User: The target is the MRH domain of human glucosidase 2 subunit beta: SQCYELTTNEYVYRLCPFKLVSQKPKLGGSPTSLGTWGSWIGPDHDKFSAMKYEQGTGCWQGPNRSTTVRLLCGKETMVTSTTEPSRCEYLMELMTPAACPE
The starting antibody Fv, with heavy (HC) and light (LC) chains each numbered sequentially, is: VH: QVQLQQSGPRLVRPSQTLSLTCAISGDSISSTSASWSWIRQSPSRGLEWLGRTYYRSSFRNDYAVSVKSRITVNPDTSRNQFTLQLNSVTPEDTALYYCARLDIGRPGDPNVKVYWGQGTLVTVSS VL: QSALTQPASVSGSPGQSITISCTGTSSDIGRFDQPSWYQQHPDKAPKVLLYEVNIRPSGVSSRFSGSKSGNTASLTISGLQAEDQADYHCSSKTTNNTYVFGGGTKLTVL

Computed backbone of the complex, before any changes:
Amino acid sequence: SQCYELTTNEYVYRLCPFKLVSQKPKLGGSPTSLGTWGSWIGPDHDKFSAMKYEQGTGCWQGPNRSTTVRLLCGKETMVTSTTEPSRCEYLMELMTPAACPE
Amino acid sequence: QVQLQQSGPRLVRPSQTLSLTCAISGDSISSTSASWSWIRQSPSRGLEWLGRTYYRSSFRNDYAVSVKSRITVNPDTSRNQFTLQLNSVTPEDTALYYCARLDIGRPGDPNVKVYWGQGTLVTVSS
Amino acid sequence: QSALTQPASVSGSPGQSITISCTGTSSDIGRFDQPSWYQQHPDKAPKVLLYEVNIRPSGVSSRFSGSKSGNTASLTISGLQAEDQADYHCSSKTTNNTYVFGGGTKLTVL
Repeated sequence: SQCYELTTNEYVYRLCPFKLVSQKPKLGGSPTSLGTWGSWIGPDHDKFSAMKYEQGTGCWQGPNRSTTVRLLCGKETMVTSTTEPSRCEYLMELMTPAACPE
Repeated sequence: QVQLQQSGPRLVRPSQTLSLTCAISGDSISSTSASWSWIRQSPSRGLEWLGRTYYRSSFRNDYAVSVKSRITVNPDTSRNQFTLQLNSVTPEDTALYYCARLDIGRPGDPNVKVYWGQGTLVTVSS
Repeated sequence: QSALTQPASVSGSPGQSITISCTGTSSDIGRFDQPSWYQQHPDKAPKVLLYEVNIRPSGVSSRFSGSKSGNTASLTISGLQAEDQADYHCSSKTTNNTYVFGGGTKLTVL
């Protein structure tokens, strides 16, 4: 279905829900997989609050890239941030009305 | 500055266990930016990657197929070191053994570094 | 023998370009963009020259470049200098998150 992008200084990050997370250099080049759809990993009482994407392109001497996508209540669907808390492990925030109560 | 100091015996008898220690200063064994490896070098086999440990919420280990049945790499956070244990050695395990810290590479970071221990020449002989 | 095949030796004259090949399989070089190259002078530990096919760490001369085609990775050294005389080792990721090295190539600068 629809994909969502966030442009930063160096990369365009792209989330295609239930398919793929990727990054592409802003100045051109081939995209790199940050993981393919894995599973929901939210806590027991809110399981659908986070998505896990796994088995992305491997880092040199490190793990395959993976991304956790946290879903936050918002008026529209958009990727609002992407960070790399540990090398090759990404954290992305997706605002969406689907994450709102009721 | 990261330094790796190796210790362990230089002569091991066949069928015994080879144990080497790599003590780390200037970084933590629990760094999520690094992978900690054992690599050996011999005239007949060249460089051989043996195994590694690295930390993501817990330590993860990977071992070369050729030694997987005999090798253990043990991280030790309290002493900030990691060890190589290679069981049931034969003369073919005679080699110069290195421990190494390899940066985990990522896109847009050209500052990957590799640090090596001083090397330990281990002879396996009767 | 070695999991990756390199020529045992290569030679060149100062100023020339030379290329060292490293051939693996569809399970290593052919599958992953993880080839790396190390330079090793006598009695010293290896030094990383390139990683992820063609990325040079800071401090490595632009005379060193890398490429990959199919199951073969290549290291090219342009503007050959006497100091380049050394052993060169390729390495690659394999399945199961393990790594292998080639047998090494001795470069002689004439």

Advisor: Every structure, gain, loss and neutral result here is computed rather than measured.

User: What do HC L102Y, G105P and R106K do together?

Advisor: Predicted affinity increases, and this variant becomes the working design. HC Y102 lies against target W60 and Q61, as leucine did. HC P105 trades a backbone hydrogen bond to target W60 for packing, while HC K106 stays against target R87. No substitution can be credited individually from this comparison.

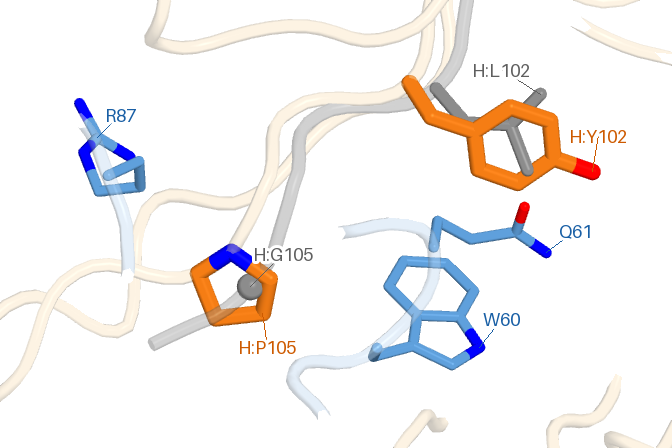
HC L102Y and G105P near target W60, Q61 and R87, with old side chains gray, new ones orange and target residues blue. Only one of the repeated predictions is pictured each time, with dashes for its possible hydrogen bonds; the discussion ignores those that don't recur across predictions.

User: What about reverting with HC P105G?

Advisor: It scores about level, so proline stays. Glycine recovers the backbone hydrogen bond to target W60 but gives up proline's packing there, apparently an even exchange.

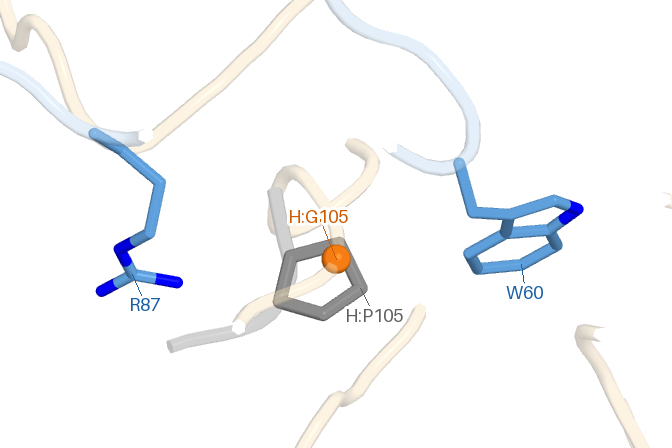
HC P105G with target W60 and R87.

User: And reverting with HC K106R?

Advisor: This scores above the working design and replaces it. Both side chains rest on target R87. HC S33 regains contact with that residue, and LC E52 loses a hydrogen bond to target W60, which hardly explains the gain. Together, the reversions suggest that HC L102Y drives the first improvement, perhaps through its broader aromatic surface.

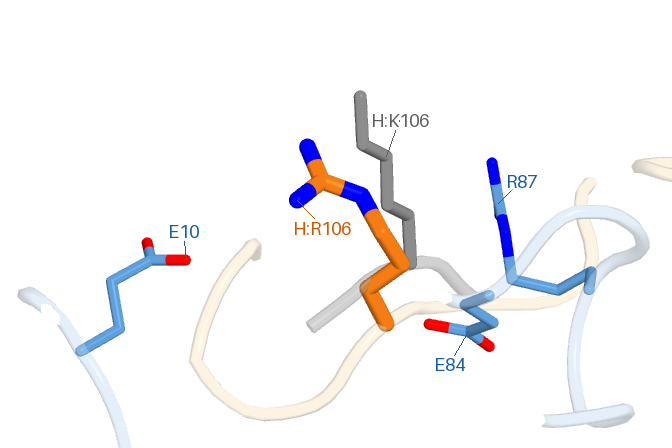
HC K106R with target E10, E84 and R87.

User: How does LC Y99Q fare?

Advisor: Predicted affinity is essentially unchanged, and tyrosine remains. Glutamine also packs against target Q61, and replaces tyrosine's hydrogen bond to the backbone with its own bond to that residue.

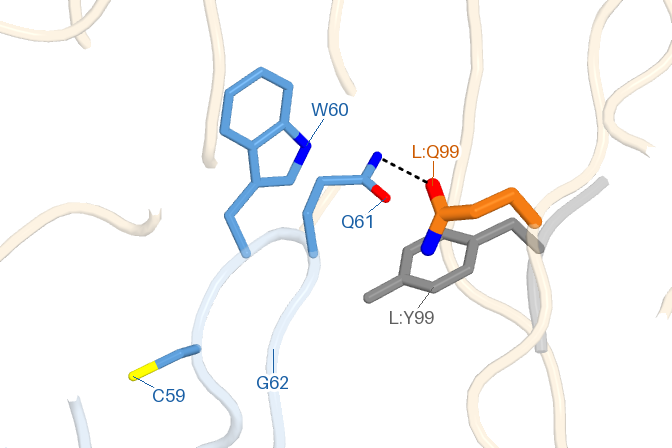
LC Y99Q beside target C59 through G62.

User: What happens with HC S35T, R56H and P107V?

Advisor: The modelled interface holds steady, and the working design stands. HC T35 preserves the bond to target Q61, and HC V107 still meets target Y11 and Q23. HC H56 loses a hydrogen bond to target R87 and swaps the salt bridge with target E89 for a hydrogen bond; added packing on target P63 may compensate.

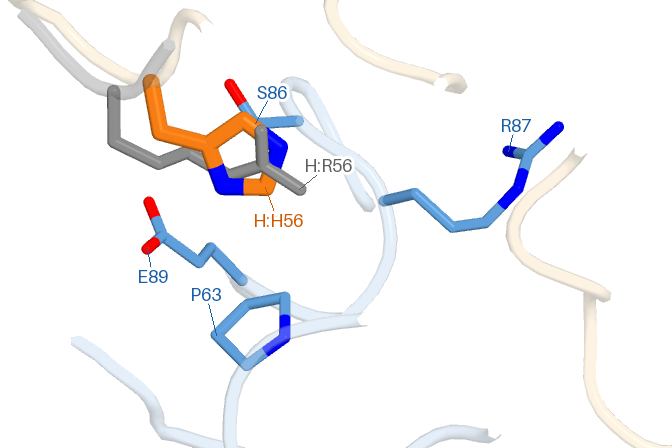
HC R56H with target P63, S86, R87 and E89.

User: And HC R106K and P107S with LC K93L?

Advisor: The variant scores below the working design and is dropped. HC S107 gains hydrogen bonds to target Q23, E84 and Y90, but LC L93 cannot keep lysine's bond to target N64, and HC T32 loses its backbone bond to target R87. HC K106, already less favored than arginine, may contribute.

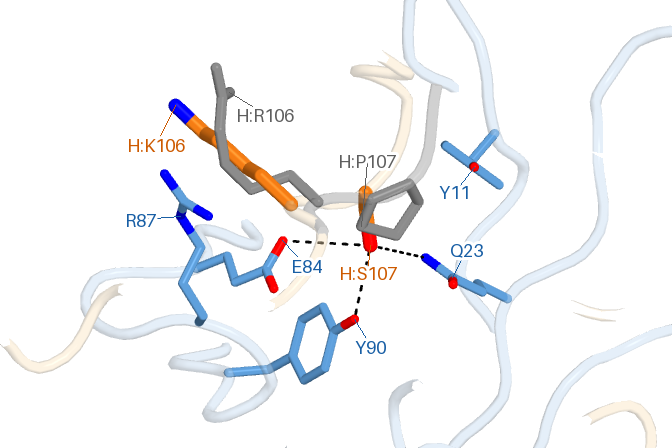
HC P107S and R106K near target Y11, Q23, E84, R87 and Y90, with the old binder overlaid on the new pose.

User: What about HC S35A, Y102F and D103E?

Advisor: Predicted affinity stays about the same, so none is adopted. HC F102 retains the packing against target W60 and Q61, suggesting that the ring matters more than the hydroxyl. HC A35 forfeits a hydrogen bond to target Q61, possibly offset by the longer HC E103 forming a salt bridge with target R87.

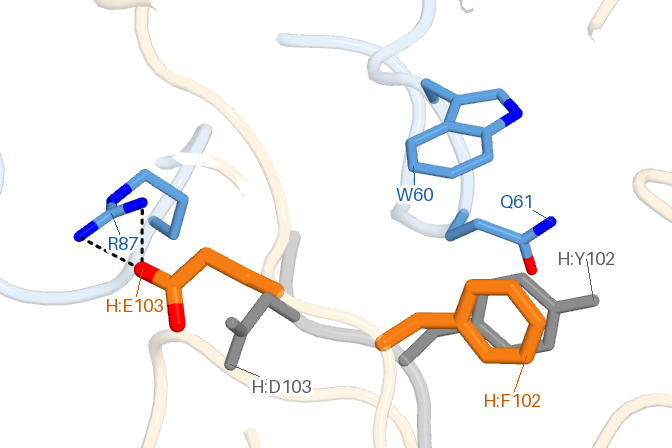
HC Y102F and D103E with target W60, Q61 and R87.

User: Suppose HC S35A and Y102F come with HC Y54L instead?

Advisor: The modelled interface deteriorates, and the variant is set aside. HC F102 packs as before, but HC A35 again lacks the bond to target Q61, and HC L54 loses tyrosine's contact with target P63. Bonds from LC Q34 to target G58 and LC K93 to target N64 also disappear, so the cause may be shared.

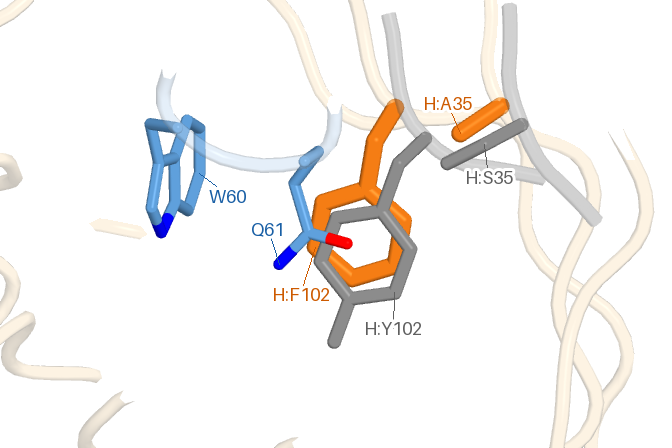
HC Y102F and S35A with target W60 and Q61.

User: What does HC R106W do alone?

Advisor: Predicted affinity decreases sharply, so arginine stays. Tryptophan spreads across target E84, S86 and R87, while HC T32 and R56 lose their packing on target S86, and the backbone bond between HC T32 and target R87 breaks. The bulky ring plausibly displaces its neighbors.

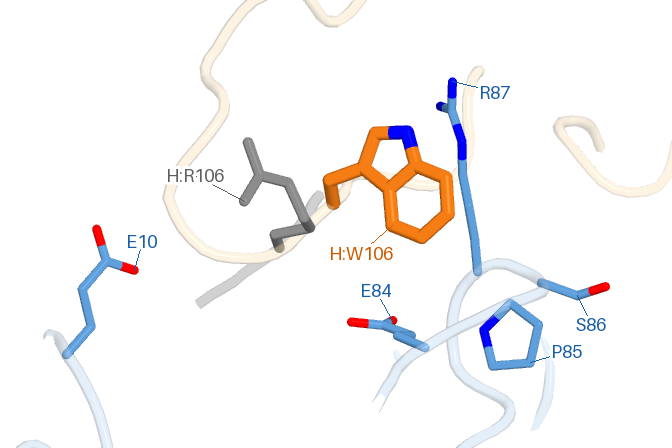
HC R106W with target E10 and E84 through R87.

User: How about HC Y54L and P107I with LC I55T?

Advisor: The modelled interface improves, and all three enter the working design. HC I107 gives up a backbone hydrogen bond to target Y11 but extends its packing beyond target Y11 and Q23 to T32 and R65. That wider reach is the likeliest explanation, though not isolated: HC L54 only grazes target P63, where tyrosine packed, and LC position 55 makes no lasting contact either way.

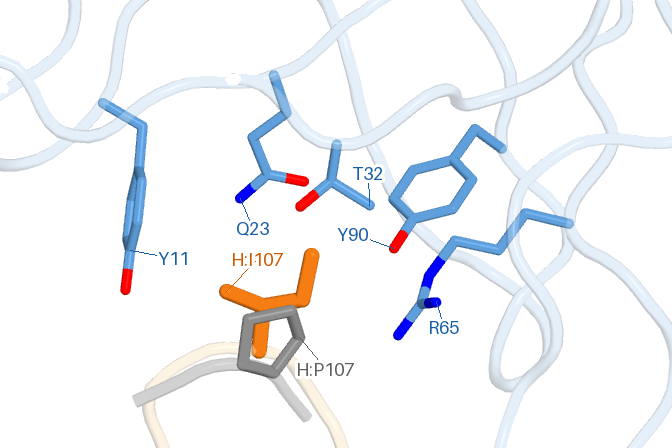
HC P107I with target Y11, Q23, T32, R65 and Y90.

User: What follows from HC S33Y and I104W with LC Y51L?

Advisor: This scores far below the working design and is discarded. HC Y33 still meets target R87, and LC L51 still meets target W60. HC W104 reaches target P63 and C88, but HC T32 loses its packing on target S86 and backbone bond to target R87. Crowding by the added rings may be responsible.

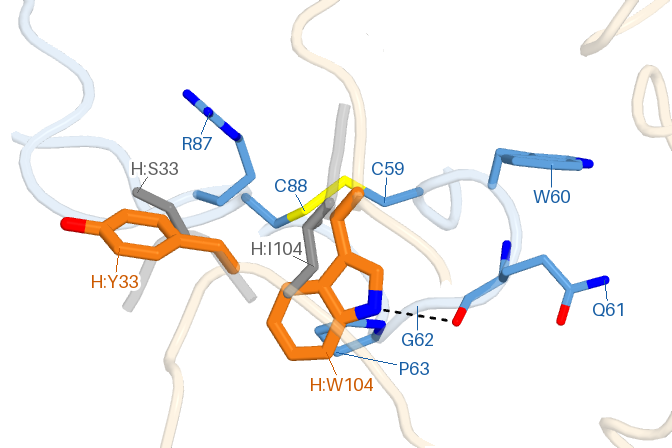
HC I104W and S33Y with target C59 through P63, R87 and C88.

User: And HC R106P and I107S with LC Y99W?

Advisor: Predicted affinity decreases, so nothing carries forward. HC P106 removes the salt bridge that arginine makes with target E84 in the working design. HC S107 exchanges much of isoleucine's packing for hydrogen bonds, and LC W99 loses the bond to target Q61. The backbone bond from HC T32 to target R87 also goes.

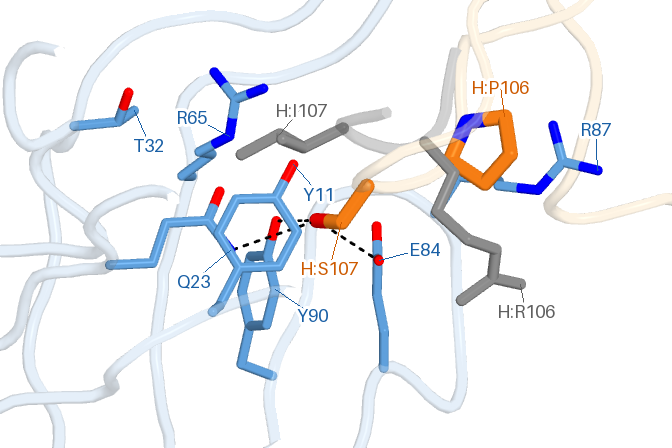
HC I107S and R106P near target Y11, Q23, E84 and R87.

User: What does HC R106K do alone in this background?

Advisor: It probably scores below the working design, which keeps arginine. Lysine still lies against target R87 but loses the salt bridge to target E84, suggesting that arginine's reach and shape matter beyond its charge.

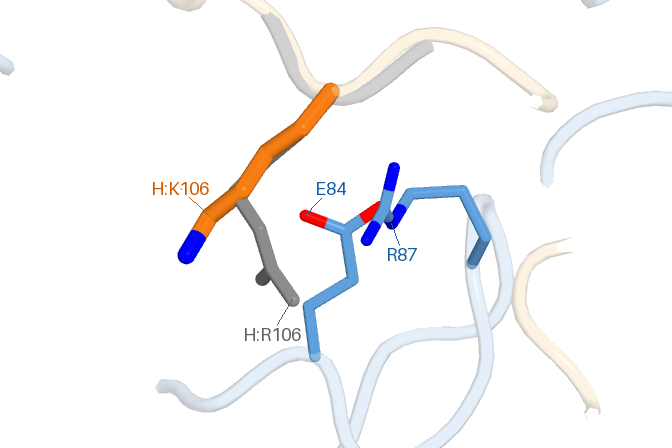
HC R106K with target E84 and R87.

User: What about LC Q34F, S36W and K93N?

Advisor: Predicted affinity decreases greatly, and the variant is rejected. In the working design, LC Q34 bonds to the backbone of target G58 and W60, LC S36 sits against target W60, and LC K93 bonds to target N64. The variant cannot be placed reliably, so crowding by the larger rings is only a guess.

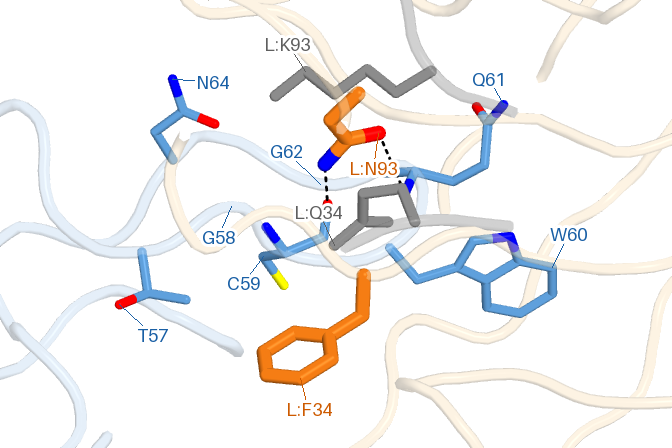
LC K93N and Q34F with target T57 through G62 and N64.

User: And HC R52Q and I107M with LC Q34E?

Advisor: The modelled interface deteriorates, leaving the working design in place. The shorter HC Q52 loses the hydrogen bond to the backbone of target Q61. LC E34 loses those to target G58 and W60, plausibly because glutamate lacks glutamine's amide donor. HC M107 gains a backbone bond to target Y11 but no longer packs against target R65.

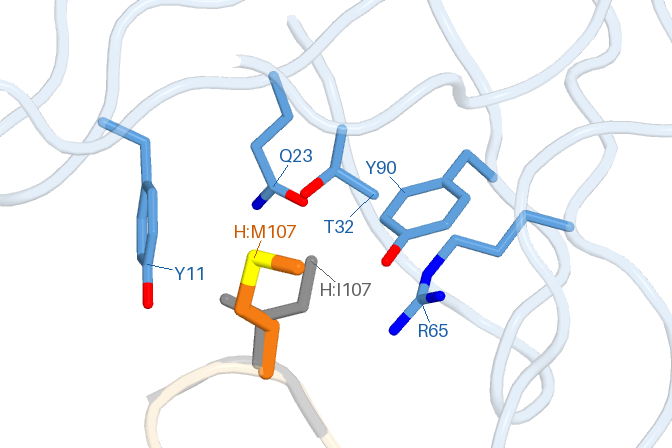
HC I107M with target Y11, Q23, T32, R65 and Y90.

User: Which design is best overall, and what does this target want?

Advisor: The best carries HC Y54L, L102Y, G105P and P107I with LC I55T, and scores far above the start in the predictions: VH: QVQLQQSGPRLVRPSQTLSLTCAISGDSISSTSASWSWIRQSPSRGLEWLGRTLYRSSFRNDYAVSVKSRITVNPDTSRNQFTLQLNSVTPEDTALYYCARYDIPRIGDPNVKVYWGQGTLVTVSS VL: QSALTQPASVSGSPGQSITISCTGTSSDIGRFDQPSWYQQHPDKAPKVLLYEVNTRPSGVSSRFSGSKSGNTASLTISGLQAEDQADYHCSSKTTNNTYVFGGGTKLTVL

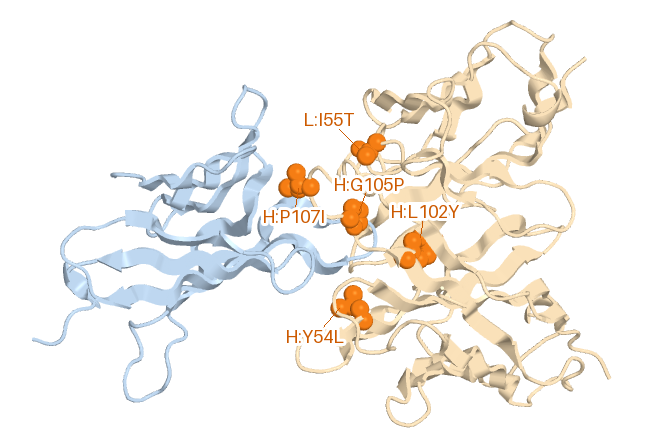
The final complex, with the target pale blue, the binder pale orange and side chains that differ from the start as orange spheres.

The predictions favor enclosing target W60 and Q61. An aromatic ring at HC 102 covers both, while HC P105, V112 and V114 and LC S36, V48 and Y51 surround the tryptophan. Hydrogen-bond donors suit the same stretch: HC S35 and R52 and LC Q34 and Y99 engage its backbone, and LC K93 reaches target N64.

They also favor arginine at HC 106 beside target E84, and apparently a branched hydrophobic residue such as isoleucine at HC 107, across target Y11, Q23, T32 and R65. HC I104 and T32 hold target R87, while HC R56 and R60 pair with target E89. Glycine at HC 105 and glutamine at LC 99 are tolerated.

The predictions disfavor tryptophan at HC 106. Judging from combined substitutions, they also argue against large rings at HC 33 and 104 or LC 34 and 36, and against removing several hydrogen-bond donors at once. New contacts seem to help little when they disturb existing ones.